Client: What is the target?

Consultant: It is a DUF3168 domain-containing protein from Bacillota, and the sequence may cover just one domain.

Client: These are the sequences, with a 74-residue minibinder as the starting design.

Target: MYDINLELRDILKQIDGVNVCFAYPDNFNKLPAIAYYTLTDKGSMSYDNTVVTNDTTVQIDIYADYPQTCFELSERVYKLLTDNEYYHEMTMDVPNPDDKSIKHKTMRFTKVVERND

Starting binder: SERIKRKLRVILEVMEEYSSPPRARRLRRLRESIQEKTVEEIVSEMKRLFKKFFPGLQAYYEGEKGKKVFMDEN

Backbone model:
Amino acid sequence: MYDINLELRDILKQIDGVNVCFAYPDNFNKLPAIAYYTLTDKGSMSYDNTVVTNDTTVQIDIYADYPQTCFELSERVYKLLTDNEYYHEMTMDVPNPDDKSIKHKTMRFTKVVERND
Amino acid sequence: SERIKRKLRVILEVMEEYSSPPRARRLRRLRESIQEKTVEEIVSEMKRLFKKFFPGLQAYYEGEKGKKVFMDEN
Repeated sequence: MYDINLELRDILKQIDGVNVCFAYPDNFNKLPAIAYYTLTDKGSMSYDNTVVTNDTTVQIDIYADYPQTCFELSERVYKLLTDNEYYHEMTMDVPNPDDKSIKHKTMRFTKVVERND
Repeated sequence: SERIKRKLRVILEVMEEYSSPPRARRLRRLRESIQEKTVEEIVSEMKRLFKKFFPGLQAYYEGEKGKKVFMDEN
């Protein structure tokens, strides 16, 4: 049984020295942090209806004290996810006008997941 | 291709979320016109708007052959 949330957590935990959490962190006491979040699937059907595939969108948010840390972690996430058949959609710096000491990058990937249930 | 247009739509949606209302309206206009434009036209407009609205910030998507296409190029 395939669970993309378990896969994501296991992949991201290979990165040393990072607080890996589901969704957005409630606080920033443990930086650097990487939050992962999956968006609702859109189903796809084969012509014979024997296999259903879904495009699942994954969001990764990286928070750190320094811009270079965000960059290095984003490159690590990019490689780890693309090596596991996630397709990169975009990466973007996200400004935080309320706390300029926190640097933030957001990334989105998609993965096609086959469901056999 | 439609796959690249999907990536461009996502970038525009994120840019809109972090923009003031006038900037968000301009970005939304472009996003709503994606089906009427070529990928090259959309990328050109996005680079101009990102440079104008988000100077010094980076955004990119992975294009053909794994090439990174940046929205903040000078």

Where is the site?

Consultant: It centers on the target strand from His88 to Asp93, with neighboring strands, the loop at Val94 and Pro95, and a helix carrying Glu75 and Tyr78. The binder pairs its first strand with that stretch and lays its first helix alongside. All structures and binding effects here are inferred by computation, not observed. Each candidate is compared with the baseline, the best design so far.

Client: Does Q58E enhance affinity over the starting design?

Consultant: No, predicted affinity is diminished. The binder's Gln58 hydrogen-bonds through its backbone to the target's Asp93. Glutamate puts a negative charge near that aspartate, which may be unfavorable, but the candidate has no reliable pose to confirm it.

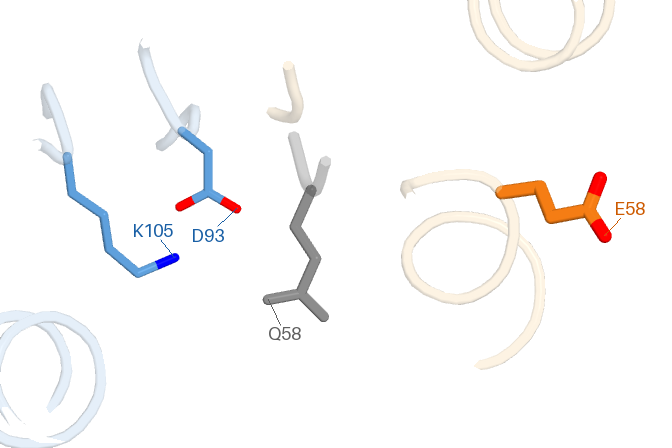
Q58E is overlaid on the baseline pose near target Asp93 and Lys105, with the old side chain gray, the new one orange and target residues blue. Each close-up shows one of several predicted models, with close polar atoms joined by dashes; the text goes by what most predictions agree on, which may be fewer bonds.

Client: How does binding shift, if at all, with M15P/A59Q?

Consultant: It shifts downward in the prediction, and the pose becomes uncertain. The binder's Met15 and Ala59 both rest against target Met92. Proline can disrupt a helix, and glutamine brings polar bulk to a nonpolar contact, so either could be responsible.

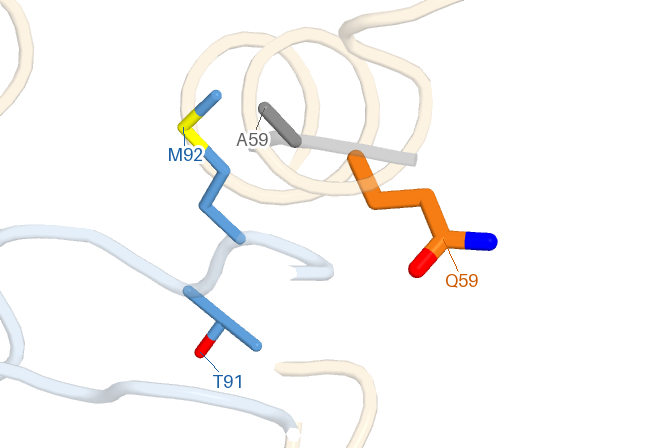
A59Q is overlaid on the baseline pose beside target Thr91 and Met92.

Client: Does Y61F compromise recognition of the target?

Consultant: Yes, predicted recognition is compromised, with no dependable placement of the binder. Its Tyr61 only grazes target His88, Glu89 and Met90, and phenylalanine removes just the hydroxyl. Those faint contacts don't explain the loss.

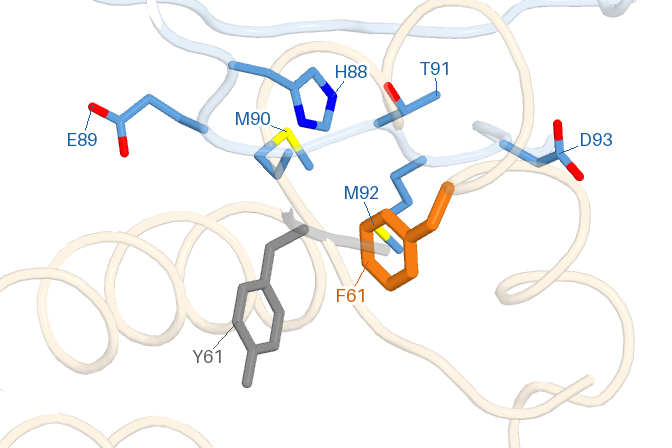
Y61F is overlaid on the baseline pose along the target strand from His88 to Asp93.

Client: Would you expect V14P to loosen the binder's hold?

Consultant: Yes, I expect it to loosen. Val14, in the binder's first helix, nestles against target Met90 and Met92. Proline lacks the backbone hydrogen a helix needs and probably distorts this surface, though the candidate's pose is too uncertain to tell.

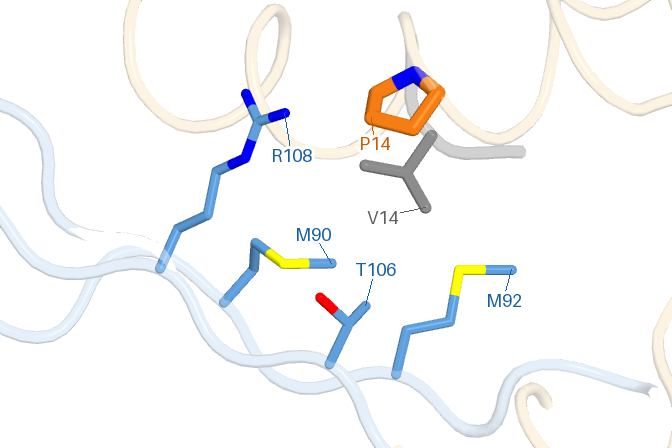
V14P is overlaid on the baseline pose near target Met90, Met92, Thr106 and Arg108.

Client: Does R6Y/A59N show enhanced affinity?

Consultant: No, computed affinity falls, and no clear pose emerges. The binder's Arg6 hydrogen-bonds to target Thr57 and forms a salt bridge with Glu89, which uncharged tyrosine cannot do. Asparagine meanwhile puts a polar group by target Met92. Their effects can't be separated.

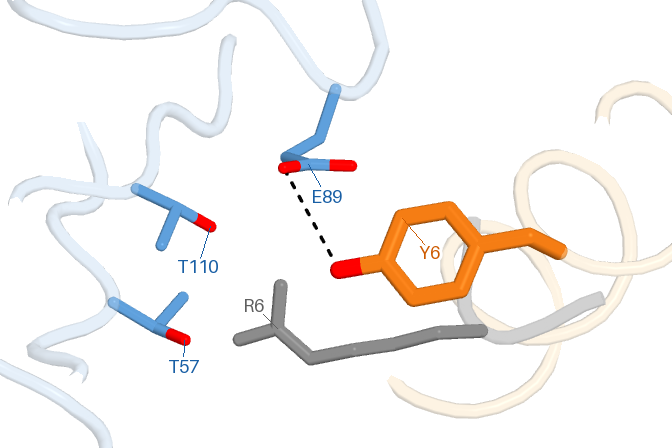
R6Y is shown with target Thr57, Glu89 and Thr110.

Client: Which way does binding move with A59D/K68R?

Consultant: The prediction is downward, without a trustworthy pose. Arginine keeps the charge that binder Lys68 uses to pair with target Glu75, whereas aspartate brings a charge against nonpolar target Met92. That makes A59D the likelier culprit, but only by inference.

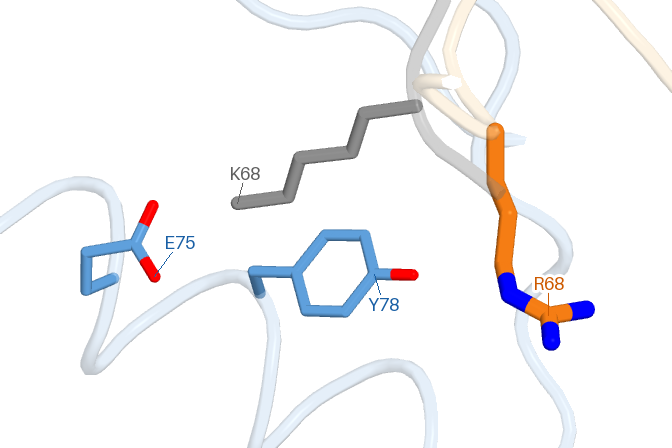
K68R is overlaid on the baseline pose near target Glu75 and Tyr78.

Client: Does E2Q impair recognition?

Consultant: No, predicted recognition improves greatly, and this becomes the baseline. Neither Glu2 nor Gln2, at the start of the binder's helix, keeps a steady target contact. Elsewhere, binder Glu62 now leans on target Tyr78. Removing a negative charge might suit this acidic target, but the contacts don't account for so large a gain.

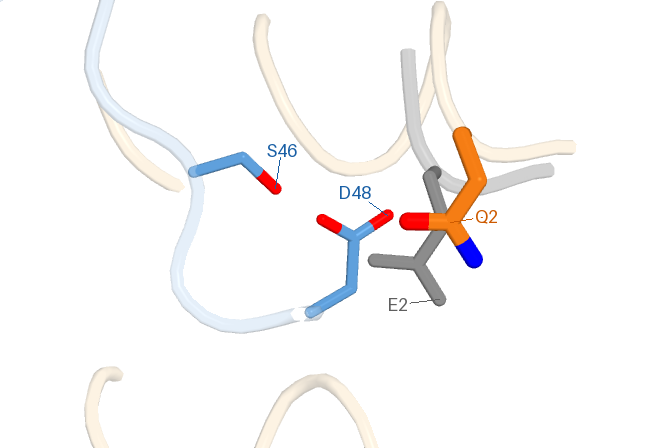
E2Q is shown with target Ser46 and Asp48.

Client: Should V10N/Q58E loosen the hold?

Consultant: Yes, the modelled hold loosens sharply. The binder's Val10 sits against target Met90 and Arg108, while Asn10 leaves Met90 and hydrogen-bonds to Arg108. Binder Glu58 turns a hydrogen bond with target Lys105 into a salt bridge, but lies near like-charged Asp93.

Elsewhere, the binder's Glu13 pairs with target Arg108, and its Leu57 and Glu62 gain contact with target Met92 and His88. However, binder Phe54 loses target Met92 and Leu57 loses Pro95. The lost packing may outweigh the gains on this baseline.

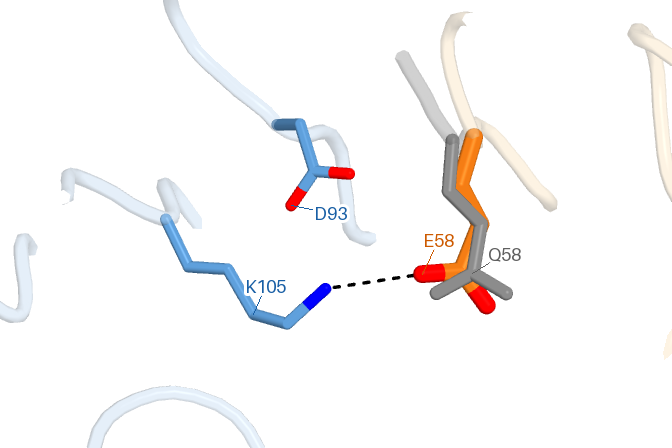
Q58E is shown with target Asp93 and Lys105.

Client: Is affinity enhanced with D72N?

Consultant: Yes, predicted affinity is enhanced, so the baseline now carries E2Q/D72N. This binder loop position has no lasting target contact before or after, although binder Arg6 gains a hydrogen bond to target Thr110. Another negative charge is gone, but any benefit appears indirect.

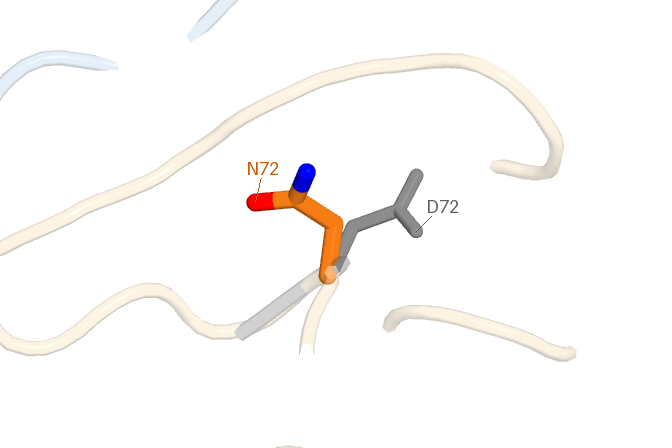
D72N is shown with no target residue close enough to draw.

Client: Can you tell me how binding shifts with A59M?

Consultant: Computed binding shifts downward. The binder's Ala59 touches target Met92. Methionine reaches Met90 as well, and binder Tyr61 also settles against Met90. But in the binder's helix, Val10 loses target Met90, and Val14 and Met15 lose Met92. The longer side chain seems to crowd the helix away.

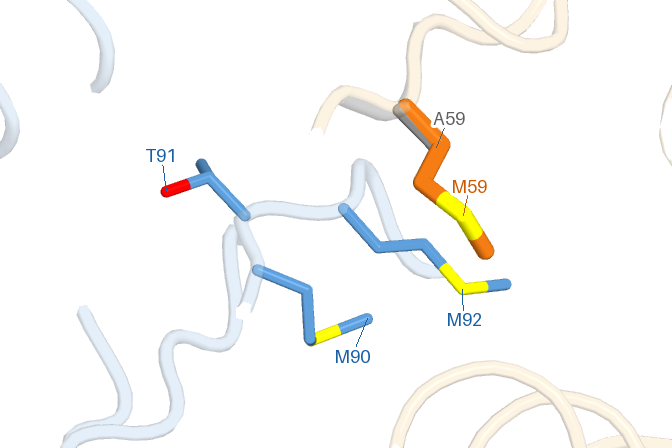
A59M is shown with target Met90, Thr91 and Met92.

Client: Does Y18H/Y60M compromise recognition?

Consultant: Yes, severely in the prediction, which finds no convincing pose. The binder's Tyr18 covers target Val94, while its Tyr60 lies against target His88 and Thr91 and hydrogen-bonds to Thr91. Histidine is smaller and more polar, and methionine has neither ring nor hydroxyl. Either could matter.

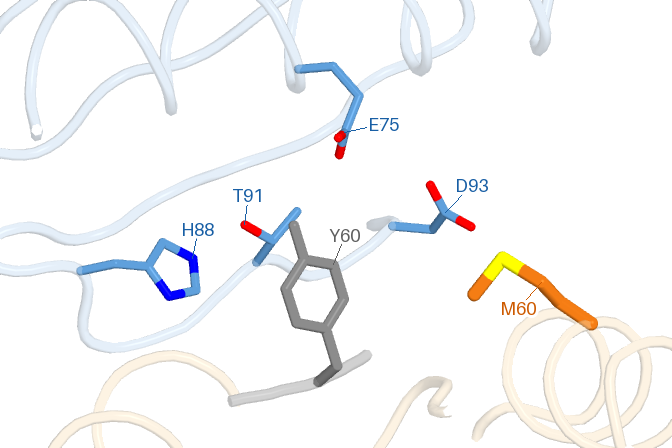
Y60M is overlaid on the baseline pose near target Glu75, His88, Thr91 and Asp93.

Client: Would V10F/N72D weaken the grip?

Consultant: Yes, the predicted grip is far weaker and the pose unresolved. Phenylalanine may be too large where binder Val10 meets target Met90 and Arg108. N72D also reverses an earlier gain away from the interface, so the ring can't take all the blame.

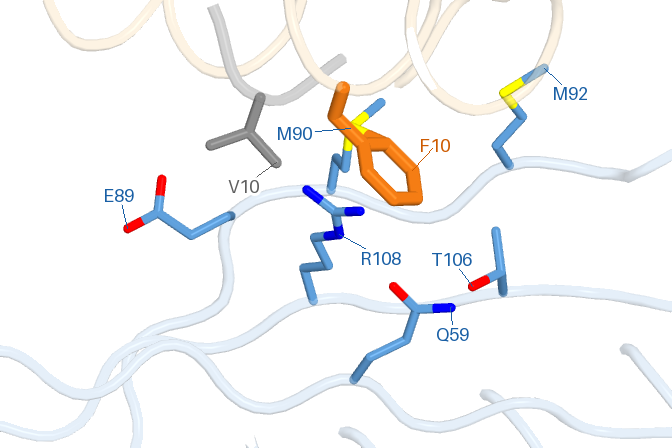
V10F is shown among target residues including Glu89, Met90 and Arg108.

Client: Does Y18L/L57F raise affinity over the baseline?

Consultant: No, modelled affinity is greatly diminished. Binder Leu18 still meets target Val94, and binder Phe57 still meets target Asp93 and Pro95, just as the old residues do. Shape may matter around this target loop, but the unchanged contacts leave the drop unexplained.

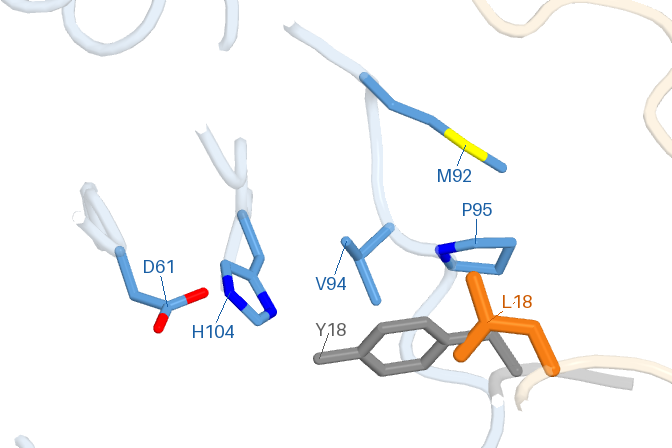
Y18L is shown among target residues including Val94, Pro95 and His104.

Client: How does binding shift with V10N/Q58E, now that D72N is present?

Consultant: It shifts upward in the prediction, and both mutations join the baseline. Binder Asn10 gives up target Met90, rests against Glu89 and Arg108, and hydrogen-bonds to Arg108. Binder Glu58 keeps its backbone bonds to target Asp93, despite their like charges, and forms a salt bridge with Lys105. The binder's Glu13 pairs with target Arg108, and its Arg6 lies against Thr110.

This time the packing by binder Phe54 and Leu57 is not lost, which may explain the reversal. Why distant D72N should matter is unclear, and neither new mutation earns the credit alone.

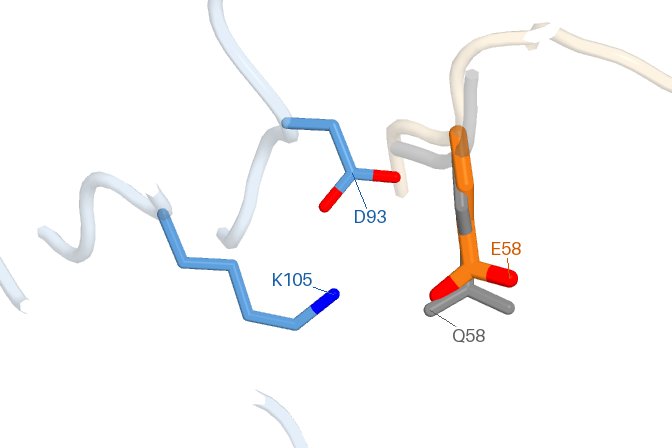
Q58E is shown beside target Asp93 and Lys105.

Client: Does E58M harm recognition?

Consultant: Yes, predicted recognition suffers badly, and the binder has no well-defined pose. Methionine removes the repulsion between binder Glu58 and target Asp93, but also the salt bridge with Lys105. Both glutamine and glutamate can bond to that lysine, so a polar partner seems important.

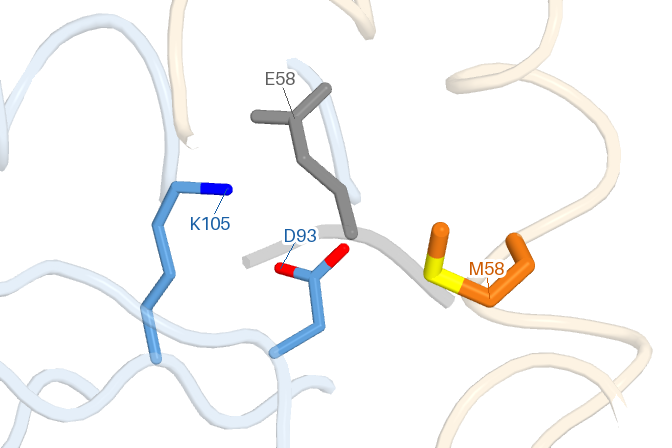
E58M is overlaid on the baseline pose near target Asp93 and Lys105.

Client: Would you expect E13Q/E17M to loosen the hold?

Consultant: No, the expected hold is about the same, and the baseline stays. Binder Gln13 replaces the salt bridge to target Arg108 with a hydrogen bond. Binder Met17 just brushes that arginine, where Glu17 has no steady contact. The bridge looks dispensable, unless the mutations offset each other.

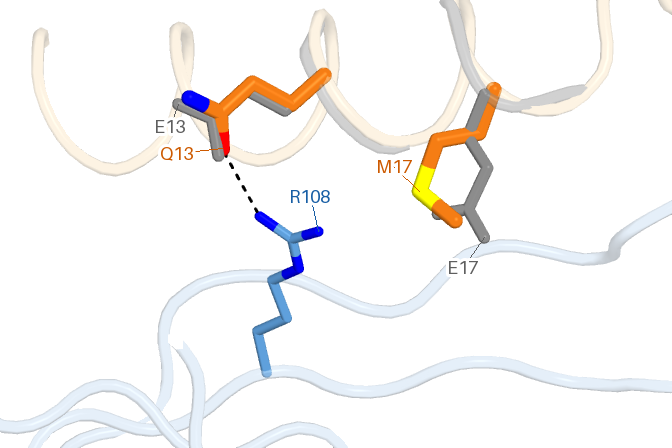
E13Q and E17M are shown with target Arg108.

Client: Does F50H/E62P enhance affinity?

Consultant: No, computed affinity drops steeply. The binder's Phe50 presses on target Met92, which histidine hardly reaches. Binder Glu62 lies against target Tyr78 and hydrogen-bonds to it, whereas proline only skims target His88 and Glu89 and may distort the binder's strand.

Binder Glu58 also loses a backbone bond to target Asp93 and its bridge to Lys105, while binder Arg6 leaves target Thr110. The disturbance spreads widely and can't be assigned to one mutation.

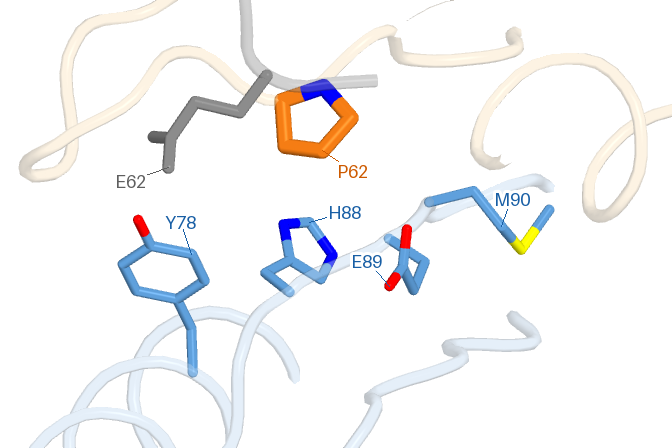
E62P is shown with target Tyr78, His88, Glu89 and Met90.

Client: What happens to binding with V14F?

Consultant: It shifts far downward in the prediction. Binder Val14 fits among target Met90, Met92, Thr106 and Arg108. Phenylalanine keeps those neighbors and adds target Gln59, but binder Arg6 loses its packing on target Thr110, as does binder Glu62 on target Tyr78. The ring probably wedges the partners out of alignment.

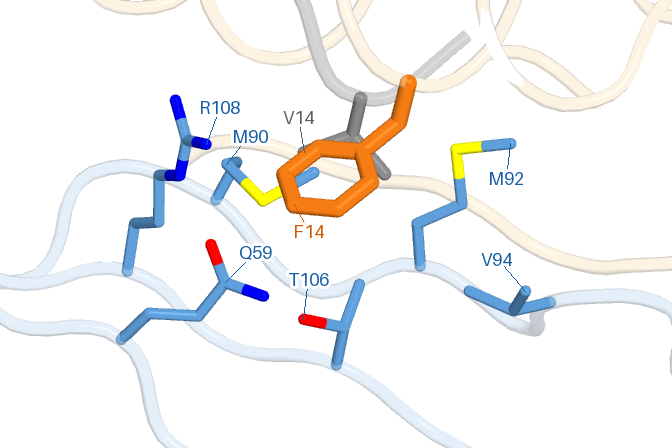
V14F is shown among target Gln59, Met90, Met92, Val94, Thr106 and Arg108.

Client: Which design is best overall?

Consultant: It is the one carrying E2Q/V10N/Q58E/D72N. It is predicted to bind far better than the start, and its interface is modelled with confidence.

Final binder: SQRIKRKLRNILEVMEEYSSPPRARRLRRLRESIQEKTVEEIVSEMKRLFKKFFPGLEAYYEGEKGKKVFMNEN

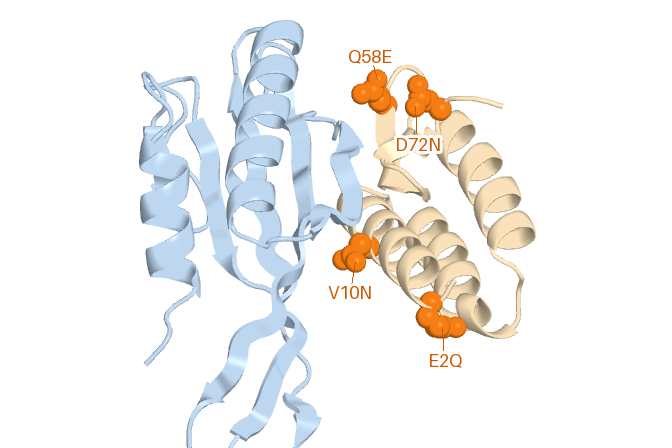
The final complex shows the target in pale blue, the binder in pale orange and the side chains that differ from the start as orange spheres.

Client: So what does this target want from a binder?

Consultant: The predictions favor a strand whose backbone pairs with target Thr91 and Asp93, through binder positions 60 and 58, beside a nonpolar cluster over target Met90 and Met92. The binder's Ile11, Val14, Met15, Phe50, Phe54 and Ala59 form that cluster, with compact side chains preferred at 14 and 59. Binder Tyr18 and Leu57 cover the target's Val94 and Pro95 loop, and Tyr60 and Tyr61 are worth keeping.

Around the rim, they favor complementary polar groups: binder Arg6 for target Asp55 and Glu89, Glu62 for target Tyr78, and Lys68 for target Glu75. Target Arg108 accepts glutamate or glutamine at binder position 13. Binder Asn10 and Glu58, facing target Arg108 and Lys105, help as a pair only once D72N is present. Neutral amides are favored at binder positions 2 and 72, although neither steadily touches the target.

They disfavor proline in the contacting helix and probably the strand, extra bulk at binder positions 14 and 59, and a nonpolar side chain at 58. Polar replacements against target Met92 also look risky, though they appear only alongside other mutations.